Side-chain swaps in a minibinder against a Clostridium DUF3168 protein

The target is a DUF3168 domain-containing protein from Clostridium.

Target sequence: MSIVIVCDELKEKIVKRIIKICREEVKEKSNKELIGLTVDYFYDGKAIDIGCTVHVFDNNNNIEEGYTKHISFTINSDASDSELLLLLRKYNKDKRFEAIEKVATEIKEYIESINWNCIVNTYEDMFIEIELYD

Starting binder: GPRRREEYKGLSEEELEKIAEKAIKAASKIKKANPKAGMPALFVKTPELREAFKAFEFNGNKELQDKFLKKVGEALFGNQ

The two are predicted to dock like this:
Amino acid sequence: MSIVIVCDELKEKIVKRIIKICREEVKEKSNKELIGLTVDYFYDGKAIDIGCTVHVFDNNNNIEEGYTKHISFTINSDASDSELLLLLRKYNKDKRFEAIEKVATEIKEYIESINWNCIVNTYEDMFIEIELYD
Amino acid sequence: GPRRREEYKGLSEEELEKIAEKAIKAASKIKKANPKAGMPALFVKTPELREAFKAFEFNGNKELQDKFLKKVGEALFGNQ
Repeated sequence: MSIVIVCDELKEKIVKRIIKICREEVKEKSNKELIGLTVDYFYDGKAIDIGCTVHVFDNNNNIEEGYTKHISFTINSDASDSELLLLLRKYNKDKRFEAIEKVATEIKEYIESINWNCIVNTYEDMFIEIELYD
Repeated sequence: GPRRREEYKGLSEEELEKIAEKAIKAASKIKKANPKAGMPALFVKTPELREAFKAFEFNGNKELQDKFLKKVGEALFGNQ
């Protein structure tokens, strides 16, 4: 399986999970908005995880409490994802950090191409970013 | 720099307070420049604030998290 195929599968799994979280947390609650998505990359010297954090704000005007909610997941949270993580680890074992950075960037770019306003209530200046955890 | 989620569980109260102080300082500059900015705008524009919210959530100490949220509200939206 090539890195391109691994990248395409990761994109689909991540986006599917984000949409599920958004529909559970935002779409049916008009007082909440999606305000950001962080593509999380984790590397501990042996293992690689990729996931996302979904950032939600509650618009019920309780500004003094600053109510925000942050829901995170990683790909290895599902047993069926172990093959993808093994392939990603193989690329990392070969010290191909450029390939890994490319995967994170492609996932972010794919997420950016989606019109999130069509799926859930979104904040006008919603952010999308990558965070690398070492 | 970035931290693994598990490392946030091990942060001391002192380390969390430093993260909170950095976040409030950065967000206060943006609030001063944009006095009508609400929490969504500050959160979107302030990476330090996002880091602090993540740190207190992943740390898991609800008492410290509640204190942080209260401190943010007072510093950025203030009771005069």

All structures and binding outcomes here are computational predictions, and none has been measured.

Step 1. Each swap alters the parent, the best binder so far, which for now is the starting design. Its Arg50, in helix 4, has no assignable contacts because the binder cannot be placed reliably on the target. How does predicted affinity change with Arg50Lys?

Result: Predicted affinity falls, and the parent stays. Keeping the positive charge is apparently not enough, but the variant's placement is also too uncertain to show why.

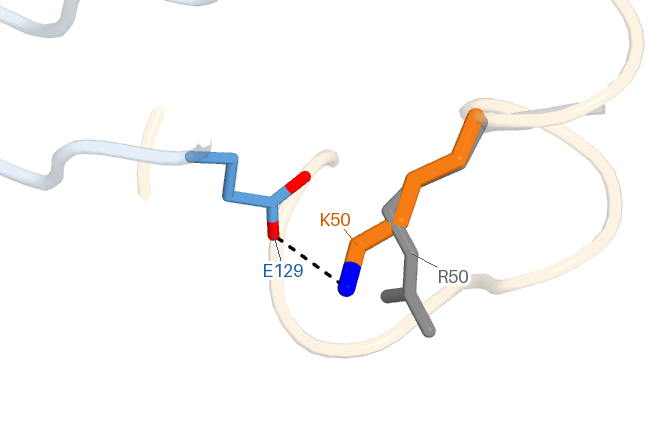
Arg50Lys near target Glu129, with the parent overlaid on the variant's pose, the old side chain in gray, the new in orange and the target in blue. These views use one predicted model apiece and draw its polar contacts as dashes; the text goes by what most predictions agree on, which may be fewer bonds.

Step 2. Binder Phe43 lies in helix 3 and Gly73 in helix 5, neither with known partners. How does the Phe43Arg + Gly73Tyr variant bind compared with the parent?

Result: It is predicted to bind more weakly and is dropped. No dependable pose emerges, and the effects of the two swaps cannot be separated.

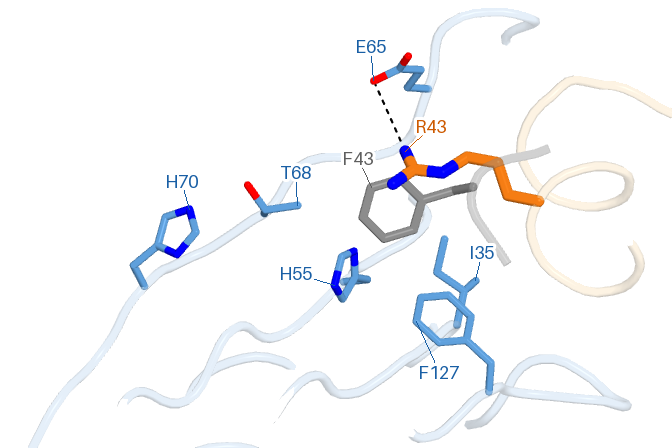
Phe43Arg among target Ile35, His55, Glu65, Thr68, His70 and Phe127.

Step 3. Binder Glu57, in helix 4, likewise has no defined contacts. What does Glu57Arg do to the strength of the complex?

Result: It weakens the modelled complex, so glutamate stays. The swap reverses a charge, but without a trustworthy pose no particular interaction can be blamed.

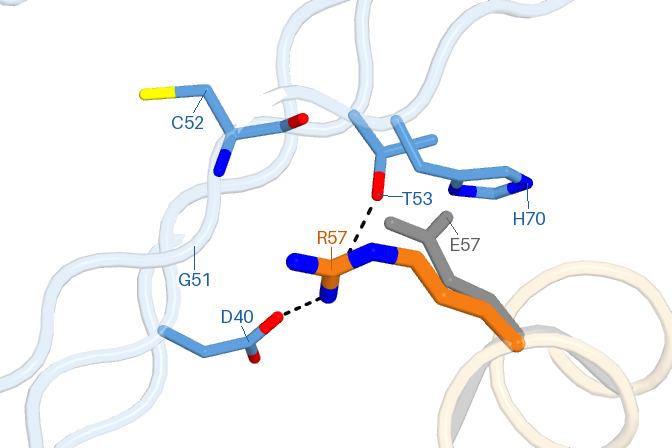
Glu57Arg near target Asp40, Thr53 and His70, with the parent overlaid on the variant's pose.

Step 4. Binder Arg50, in helix 4, still has no identified partner. Is it true that Arg50Glu would leave binding unaffected?

Result: No, binding is expected to drop, and arginine stays. Neither lysine nor an acid replaces it well, though the uncertain placement leaves the cause open.

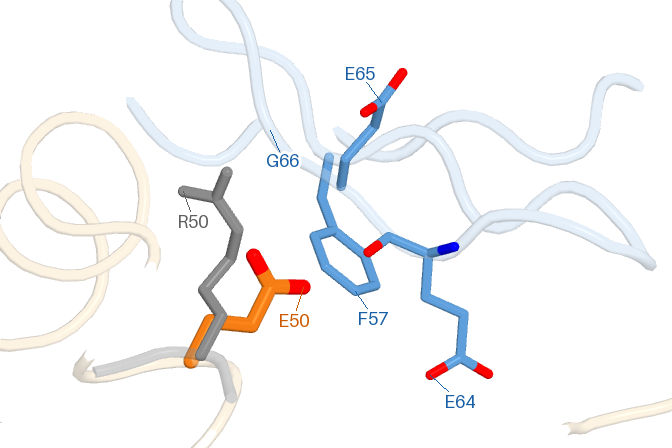
Arg50Glu near target Phe57, Glu64, Glu65 and Gly66, with the parent overlaid on the variant's pose.

Step 5. Binder Pro40 sits in helix 3, its contacts unresolved. Is the Pro40Asp variant a stronger binder than the parent?

Result: No, it is predicted to be weaker and is set aside. The pose remains doubtful, and simply removing the proline does not seem to help.

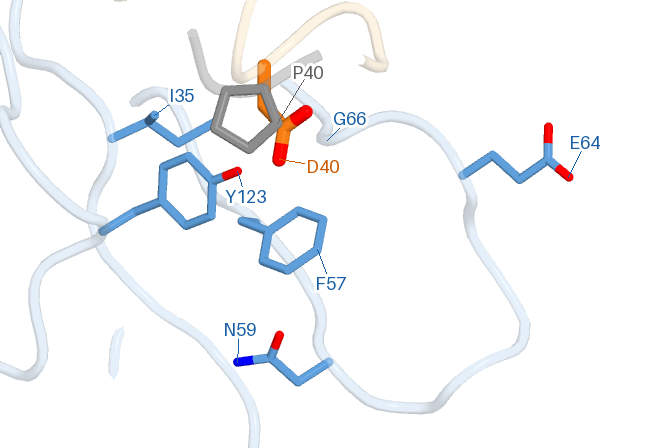
Pro40Asp with target Ile35, Phe57, Asn59, Glu64 and Tyr123.

Step 6. The same helix 3 proline, with no established contacts, becomes lysine. What change in predicted affinity follows from Pro40Lys?

Result: Predicted affinity rises, and this variant becomes the parent. The binder now has a defined pose. Its Lys40 forms a salt bridge with target Glu33, lies against target Ile35, Phe57, Asn61 and Tyr123, and makes a backbone hydrogen bond to that asparagine. Lysine probably suits the site because its hydrocarbon stem covers nonpolar surface while its positive tip reaches an acid. Short, negative aspartate offers neither feature.

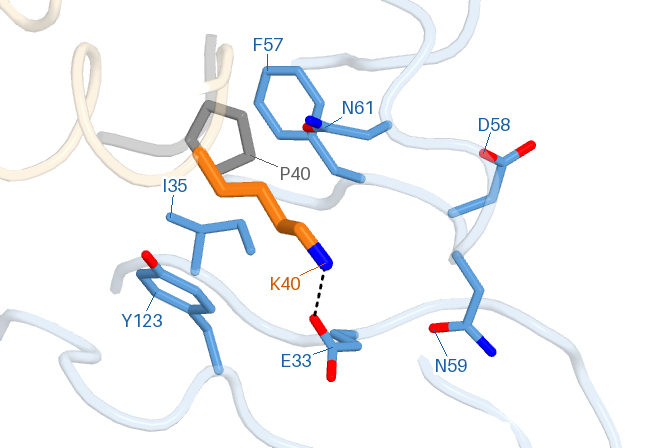
Pro40Lys with target Glu33, Ile35, Phe57, Asn61 and Tyr123.

Step 7. In binder helix 3, Ala41 grazes target Tyr123, while Phe43 rests on target His55, Phe57 and Phe127. How does the Ala41Leu + Phe43Leu variant bind relative to the parent?

Result: It binds far more weakly in the prediction and is discarded. The defined pose is lost. Crowding at position 41, loss of the aromatic ring at 43, or both could be responsible.

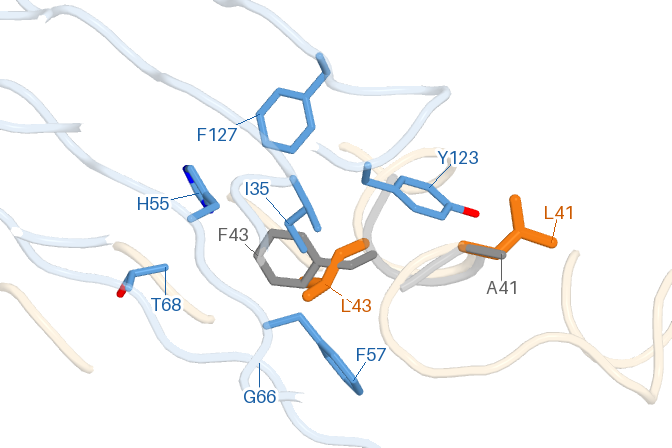
Ala41Leu + Phe43Leu with target Ile35, His55, Phe57, Tyr123 and Phe127.

Step 8. Gln80, in the binder's terminal loop, makes no lasting contact with the target. What does Gln80Arg do to the strength of the complex?

Result: Nothing notable is predicted, and the parent stays. Arginine finds no steady partner either, which probably explains why the added charge matters little.

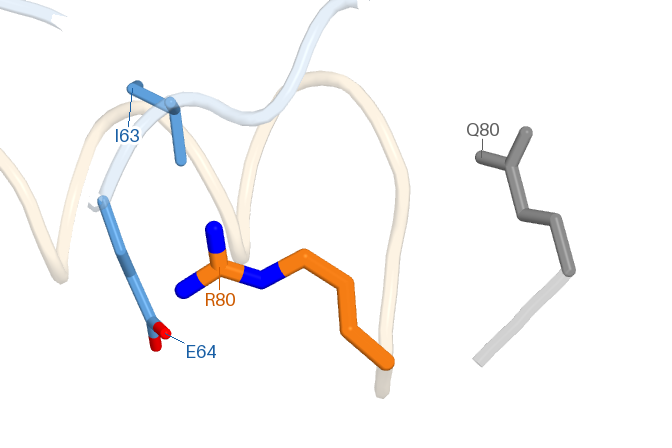
Gln80Arg with target Ile63 and Glu64, the parent overlaid on the variant's pose.

Step 9. In the present parent, Arg50 of helix 4 lies against target Phe127 and forms a salt bridge with target Glu129. Is it true that Arg50Phe would leave binding unaffected?

Result: No, predicted binding drops sharply, and the swap is rejected. The binder can no longer be placed with confidence. Phenylalanine offers packing surface but cannot pair with an acid, so the lost salt bridge is a likely cause. The earlier loss with lysine suggests that arginine's reach or flat, charged head also matters.

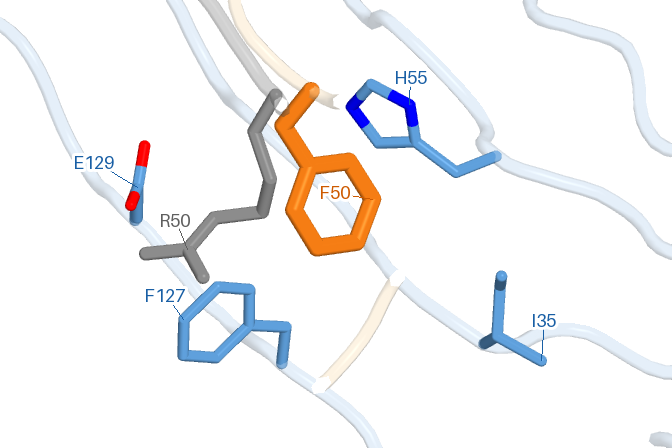
Arg50Phe with target Ile35, His55, Phe127 and Glu129.

Step 10. Binder Phe53, in helix 4, rests against target Thr68. Is the Phe53Trp variant a stronger binder than the parent?

Result: No, it is computed to be weaker, so phenylalanine stays. Tryptophan only brushes target Gly66 and Thr68. Binder Phe43 gains contact with target Ile35, but binder Glu57 leaves target Thr68 and Lys69, and binder Arg5 loses its salt bridge to target Asp49. The larger ring may keep helix 4 from seating closely.

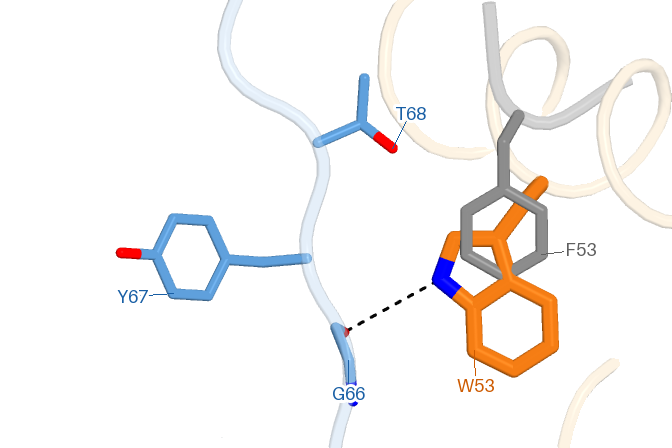
Phe53Trp beside target Gly66, Tyr67 and Thr68.

Step 11. Binder Gly73, in helix 5, just reaches target Ile63. How does predicted affinity respond to Gly73Leu?

Result: Predicted affinity falls, and glycine stays. Leucine does pack against target Ile63, while the bridge from binder Arg5 to target Asp49 disappears. The local contacts do not explain the loss, and added nonpolar contact evidently guarantees no gain.

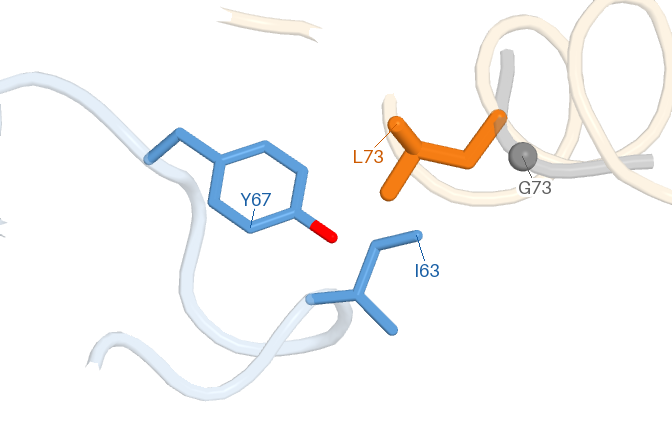
Gly73Leu near target Ile63 and Tyr67, with the parent overlaid on the variant's pose.

Step 12. Binder Gly38, in a loop, lightly touches target Asn61, and Phe43 of binder helix 3 sits on target His55, Phe57 and Phe127. How does the Gly38Ser + Phe43Tyr variant bind compared with the parent?

Result: It is predicted to bind more tightly and becomes the parent, retaining Lys40. Ser38 has no steady partner. Tyr43 packs against target Ile35, Thr68 and Phe127 and hydrogen-bonds to target His55 and His70. The pose shifts, so that binder Val44 meets target Phe127, while binder Lys54 packs against target His70 and binder Glu57 hydrogen-bonds to it. Binder Arg4 leaves target Tyr133, and binder Arg5 loses its bridges to target Asp40 and Asp49. Tyrosine plausibly helps by keeping a ring while offering the histidines a hydroxyl, but neither swap is tested alone.

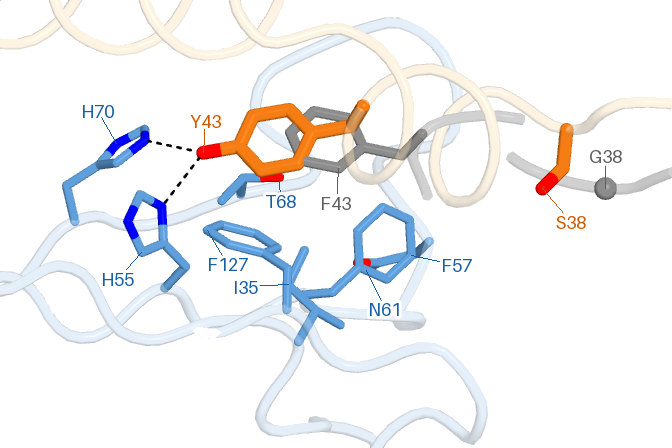
Gly38Ser + Phe43Tyr with target Ile35, His55, Asn61, Thr68, His70 and Phe127.

Step 13. Binder Lys54, in helix 4, now lies against target His70. What does Lys54Ser do to the strength of the complex?

Result: It weakens the predicted complex and is not kept. Serine only skims target Thr68 and His70. The binder moves, its Pro2 leaving target Glu131 and Tyr133 and its Arg4 leaving target Phe42. Serine is probably too short to cover the histidine as lysine does.

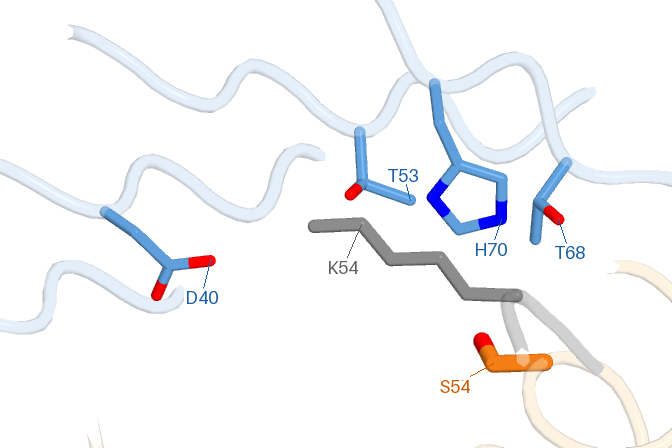
Lys54Ser with target Asp40, Thr53, Thr68 and His70.

Step 14. Arg3, in the binder's opening loop, grazes target Phe42. Binder Glu57, in helix 4, packs against target His70 and hydrogen-bonds to both its backbone and its side chain. Is it true that Arg3Lys + Glu57Asp would leave binding unaffected?

Result: No, modelled binding drops, and the parent stays. Lys3 brushes target Tyr133, and Asp57 scarcely reaches target His70. Binder Met39 gains target Phe57, but binder Arg4 and Lys54 lose their packing with target Phe42 and His70, respectively. Both charges are preserved, so the acid's shorter reach is a likely cause, although the swap at position 3 may contribute.

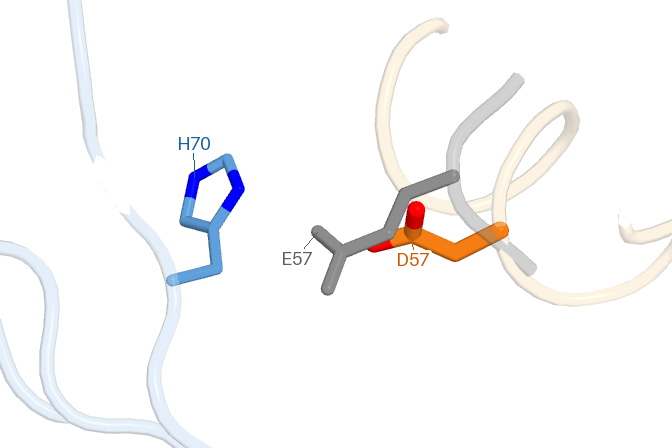
Glu57Asp beside target His70, with the parent overlaid on the variant's pose.

Step 15. In this parent, Phe53 of helix 4 makes only glancing contact with target His70. Is the Phe53Tyr variant a stronger binder?

Result: No, it is predicted to be far weaker and is dropped. Tyr53 lightly touches target Ile63 and Gly66 in a shifted pose. Binder Met39 and Tyr43 gain target Phe57, but Tyr43 loses its packing with target Thr68 and its hydrogen bond to target His70, which binder Lys54 also leaves. The added hydroxyl seems to be accommodated only by disturbing useful contacts nearby.

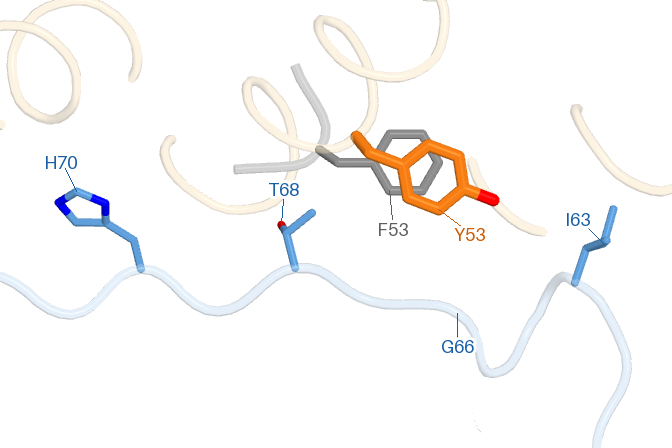
Phe53Tyr with target Ile63, Gly66, Thr68 and His70.

Step 16. Binder Ala41 in helix 3 and Phe53 in helix 4 just touch target Tyr123 and His70, respectively. How does predicted affinity change with Ala41Ser + Phe53His?

Result: Predicted affinity falls steeply, and neither swap is kept. Ser41 makes a backbone hydrogen bond to target Tyr123, and His53 rests on target Ile63. In the altered pose, binder Arg5 meets target His70 and binder Lys54 forms a salt bridge with target Glu131. However, binder Lys40 loses a hydrogen bond to target Asn59, and binder Tyr43 again loses its hold on target Thr68 and His70. Displacing that tyrosine may outweigh the gains, though either swap could be responsible.

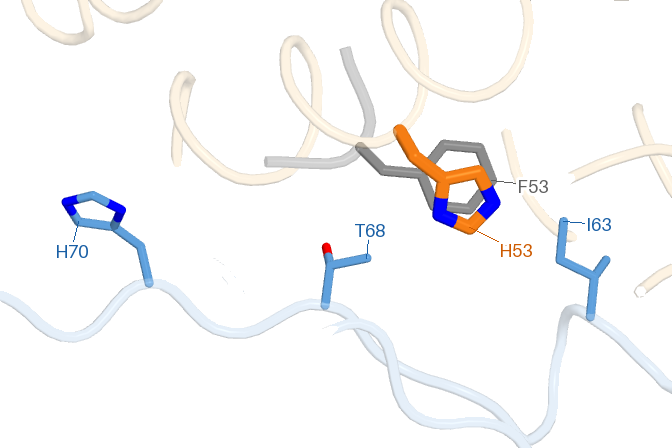
Phe53His with target Ile63, Thr68 and His70.

Step 17. Pro2, in the binder's opening loop, lies against target Glu131 and Tyr133, and Arg5 of binder helix 1 grazes target His70. How does the Pro2Asn + Arg5Tyr variant bind relative to the parent?

Result: It is expected to bind far more weakly, so the parent stays. Asn2 has no lasting contact, while Tyr5 packs against target Asp40 and His70 and hydrogen-bonds to the aspartate. The pose changes, and binder Tyr43 and Glu57 each lose a hydrogen bond to target His70. The new ring may compete for that histidine, the loop may lose an anchor, or both.

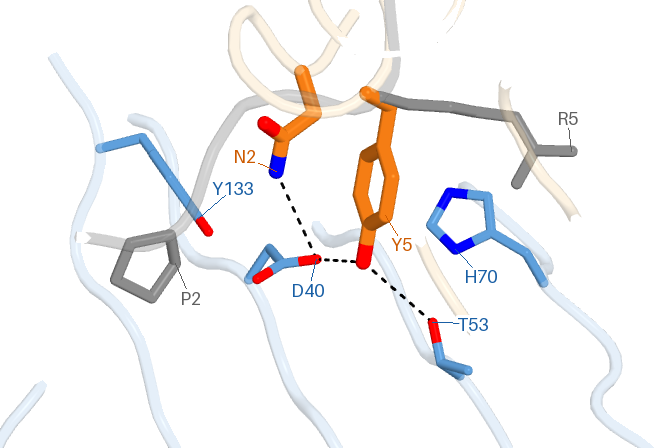
Pro2Asn + Arg5Tyr with target Asp40, Thr53, His70 and Tyr133, the parent overlaid on the variant's pose.

Step 18. Binder Arg3, in the opening loop, has only marginal contact with target Phe42. What does Arg3Met do to the strength of the complex?

Result: It greatly strengthens the modelled complex, and the variant becomes the parent. Met3 itself has no steady target contact. Binder Met39, Phe53 and Glu57 gain packing with target Phe57, Thr68 and Lys69, respectively, while binder Lys40 loses its hydrogen bond to target Asn59 and binder Val44 leaves target Asp125. The effect may be indirect, through better seating of helices 3 and 4, but the contacts do not explain its size.

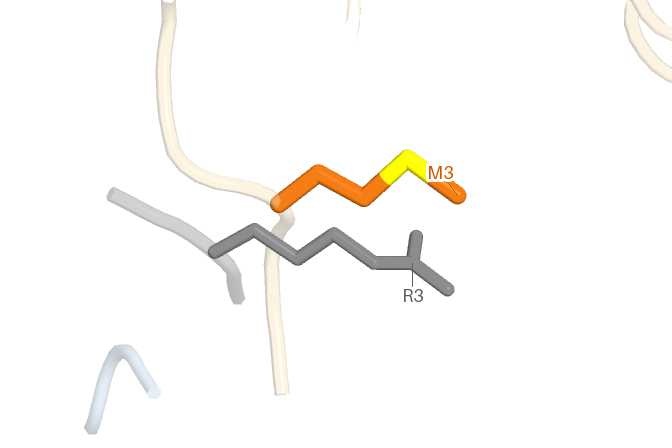
Arg3Met, with no target residue near enough to be drawn.

Step 19. Binder Pro2, in the same loop, still rests on target Glu131 and Tyr133. Is it true that Pro2Ala would leave binding unaffected?

Result: Yes, predicted binding is essentially unchanged, and proline stays. Alanine keeps both contacts and adds backbone-to-backbone hydrogen bonds with target Leu132 and Asp134. Binder Lys40 regains its bond to target Asn59, while binder Met39 leaves target Glu65. The new bonds may be offset by the cost of ordering a more flexible loop.

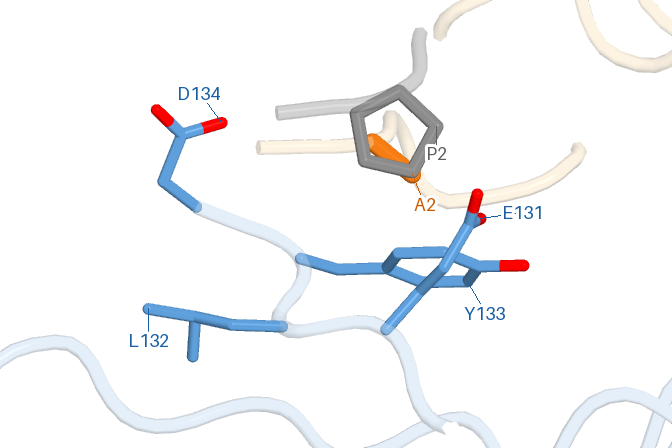
Pro2Ala beside target Glu131, Leu132, Tyr133 and Asp134.

The best design overall is the variant from step 18, carrying Arg3Met + Gly38Ser + Pro40Lys + Phe43Tyr. It is predicted to bind far better than the start, with a confidently modelled interface.

Final binder: GPMRREEYKGLSEEELEKIAEKAIKAASKIKKANPKASMKALYVKTPELREAFKAFEFNGNKELQDKFLKKVGEALFGNQ

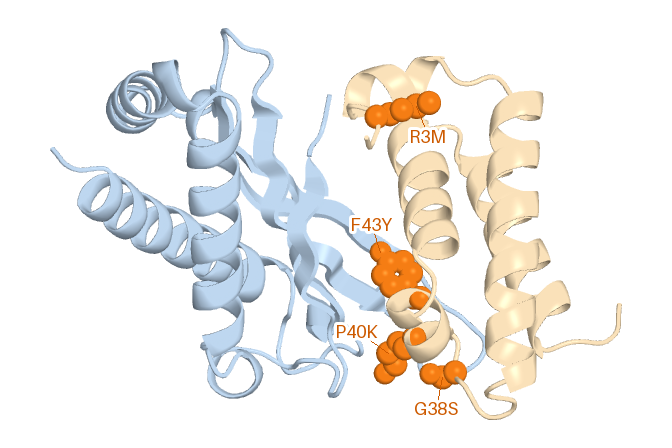
The whole final complex, with the target in pale blue, the binder in pale orange and the side chains that differ from the start as orange spheres.

The predictions favor a binder whose helices 3 and 4 cover the target's strands with side chains that combine packing and polar pairing. In helix 3, position 40 favors lysine, which crosses target Ile35, Phe57 and Tyr123 to reach target Glu33. Position 43 appears to suit tyrosine, introduced together with Ser38, which hydrogen-bonds to target His55 and His70. Binder Met39 and Val44 add nonpolar packing alongside.

In helix 4, the predictions favor arginine at 50 against target Phe127 and Glu129, and phenylalanine at 53 against target Thr68. The long side chains of binder Lys54 and Glu57 join binder Phe58 around target His70. In the binder's opening loop, proline and alanine serve about equally at 2, and methionine is preferred to arginine at 3 for reasons that remain unclear.

The predictions disfavor an acid at binder position 40, replacing Arg50, larger or more polar rings at 53, a short side chain at 54 and bulk at 73. Paired swaps also caution against changing Ala41, losing the ring at 43 or shortening Glu57. New contacts are not expected to pay when they cost the hydrogen bonds around target His70.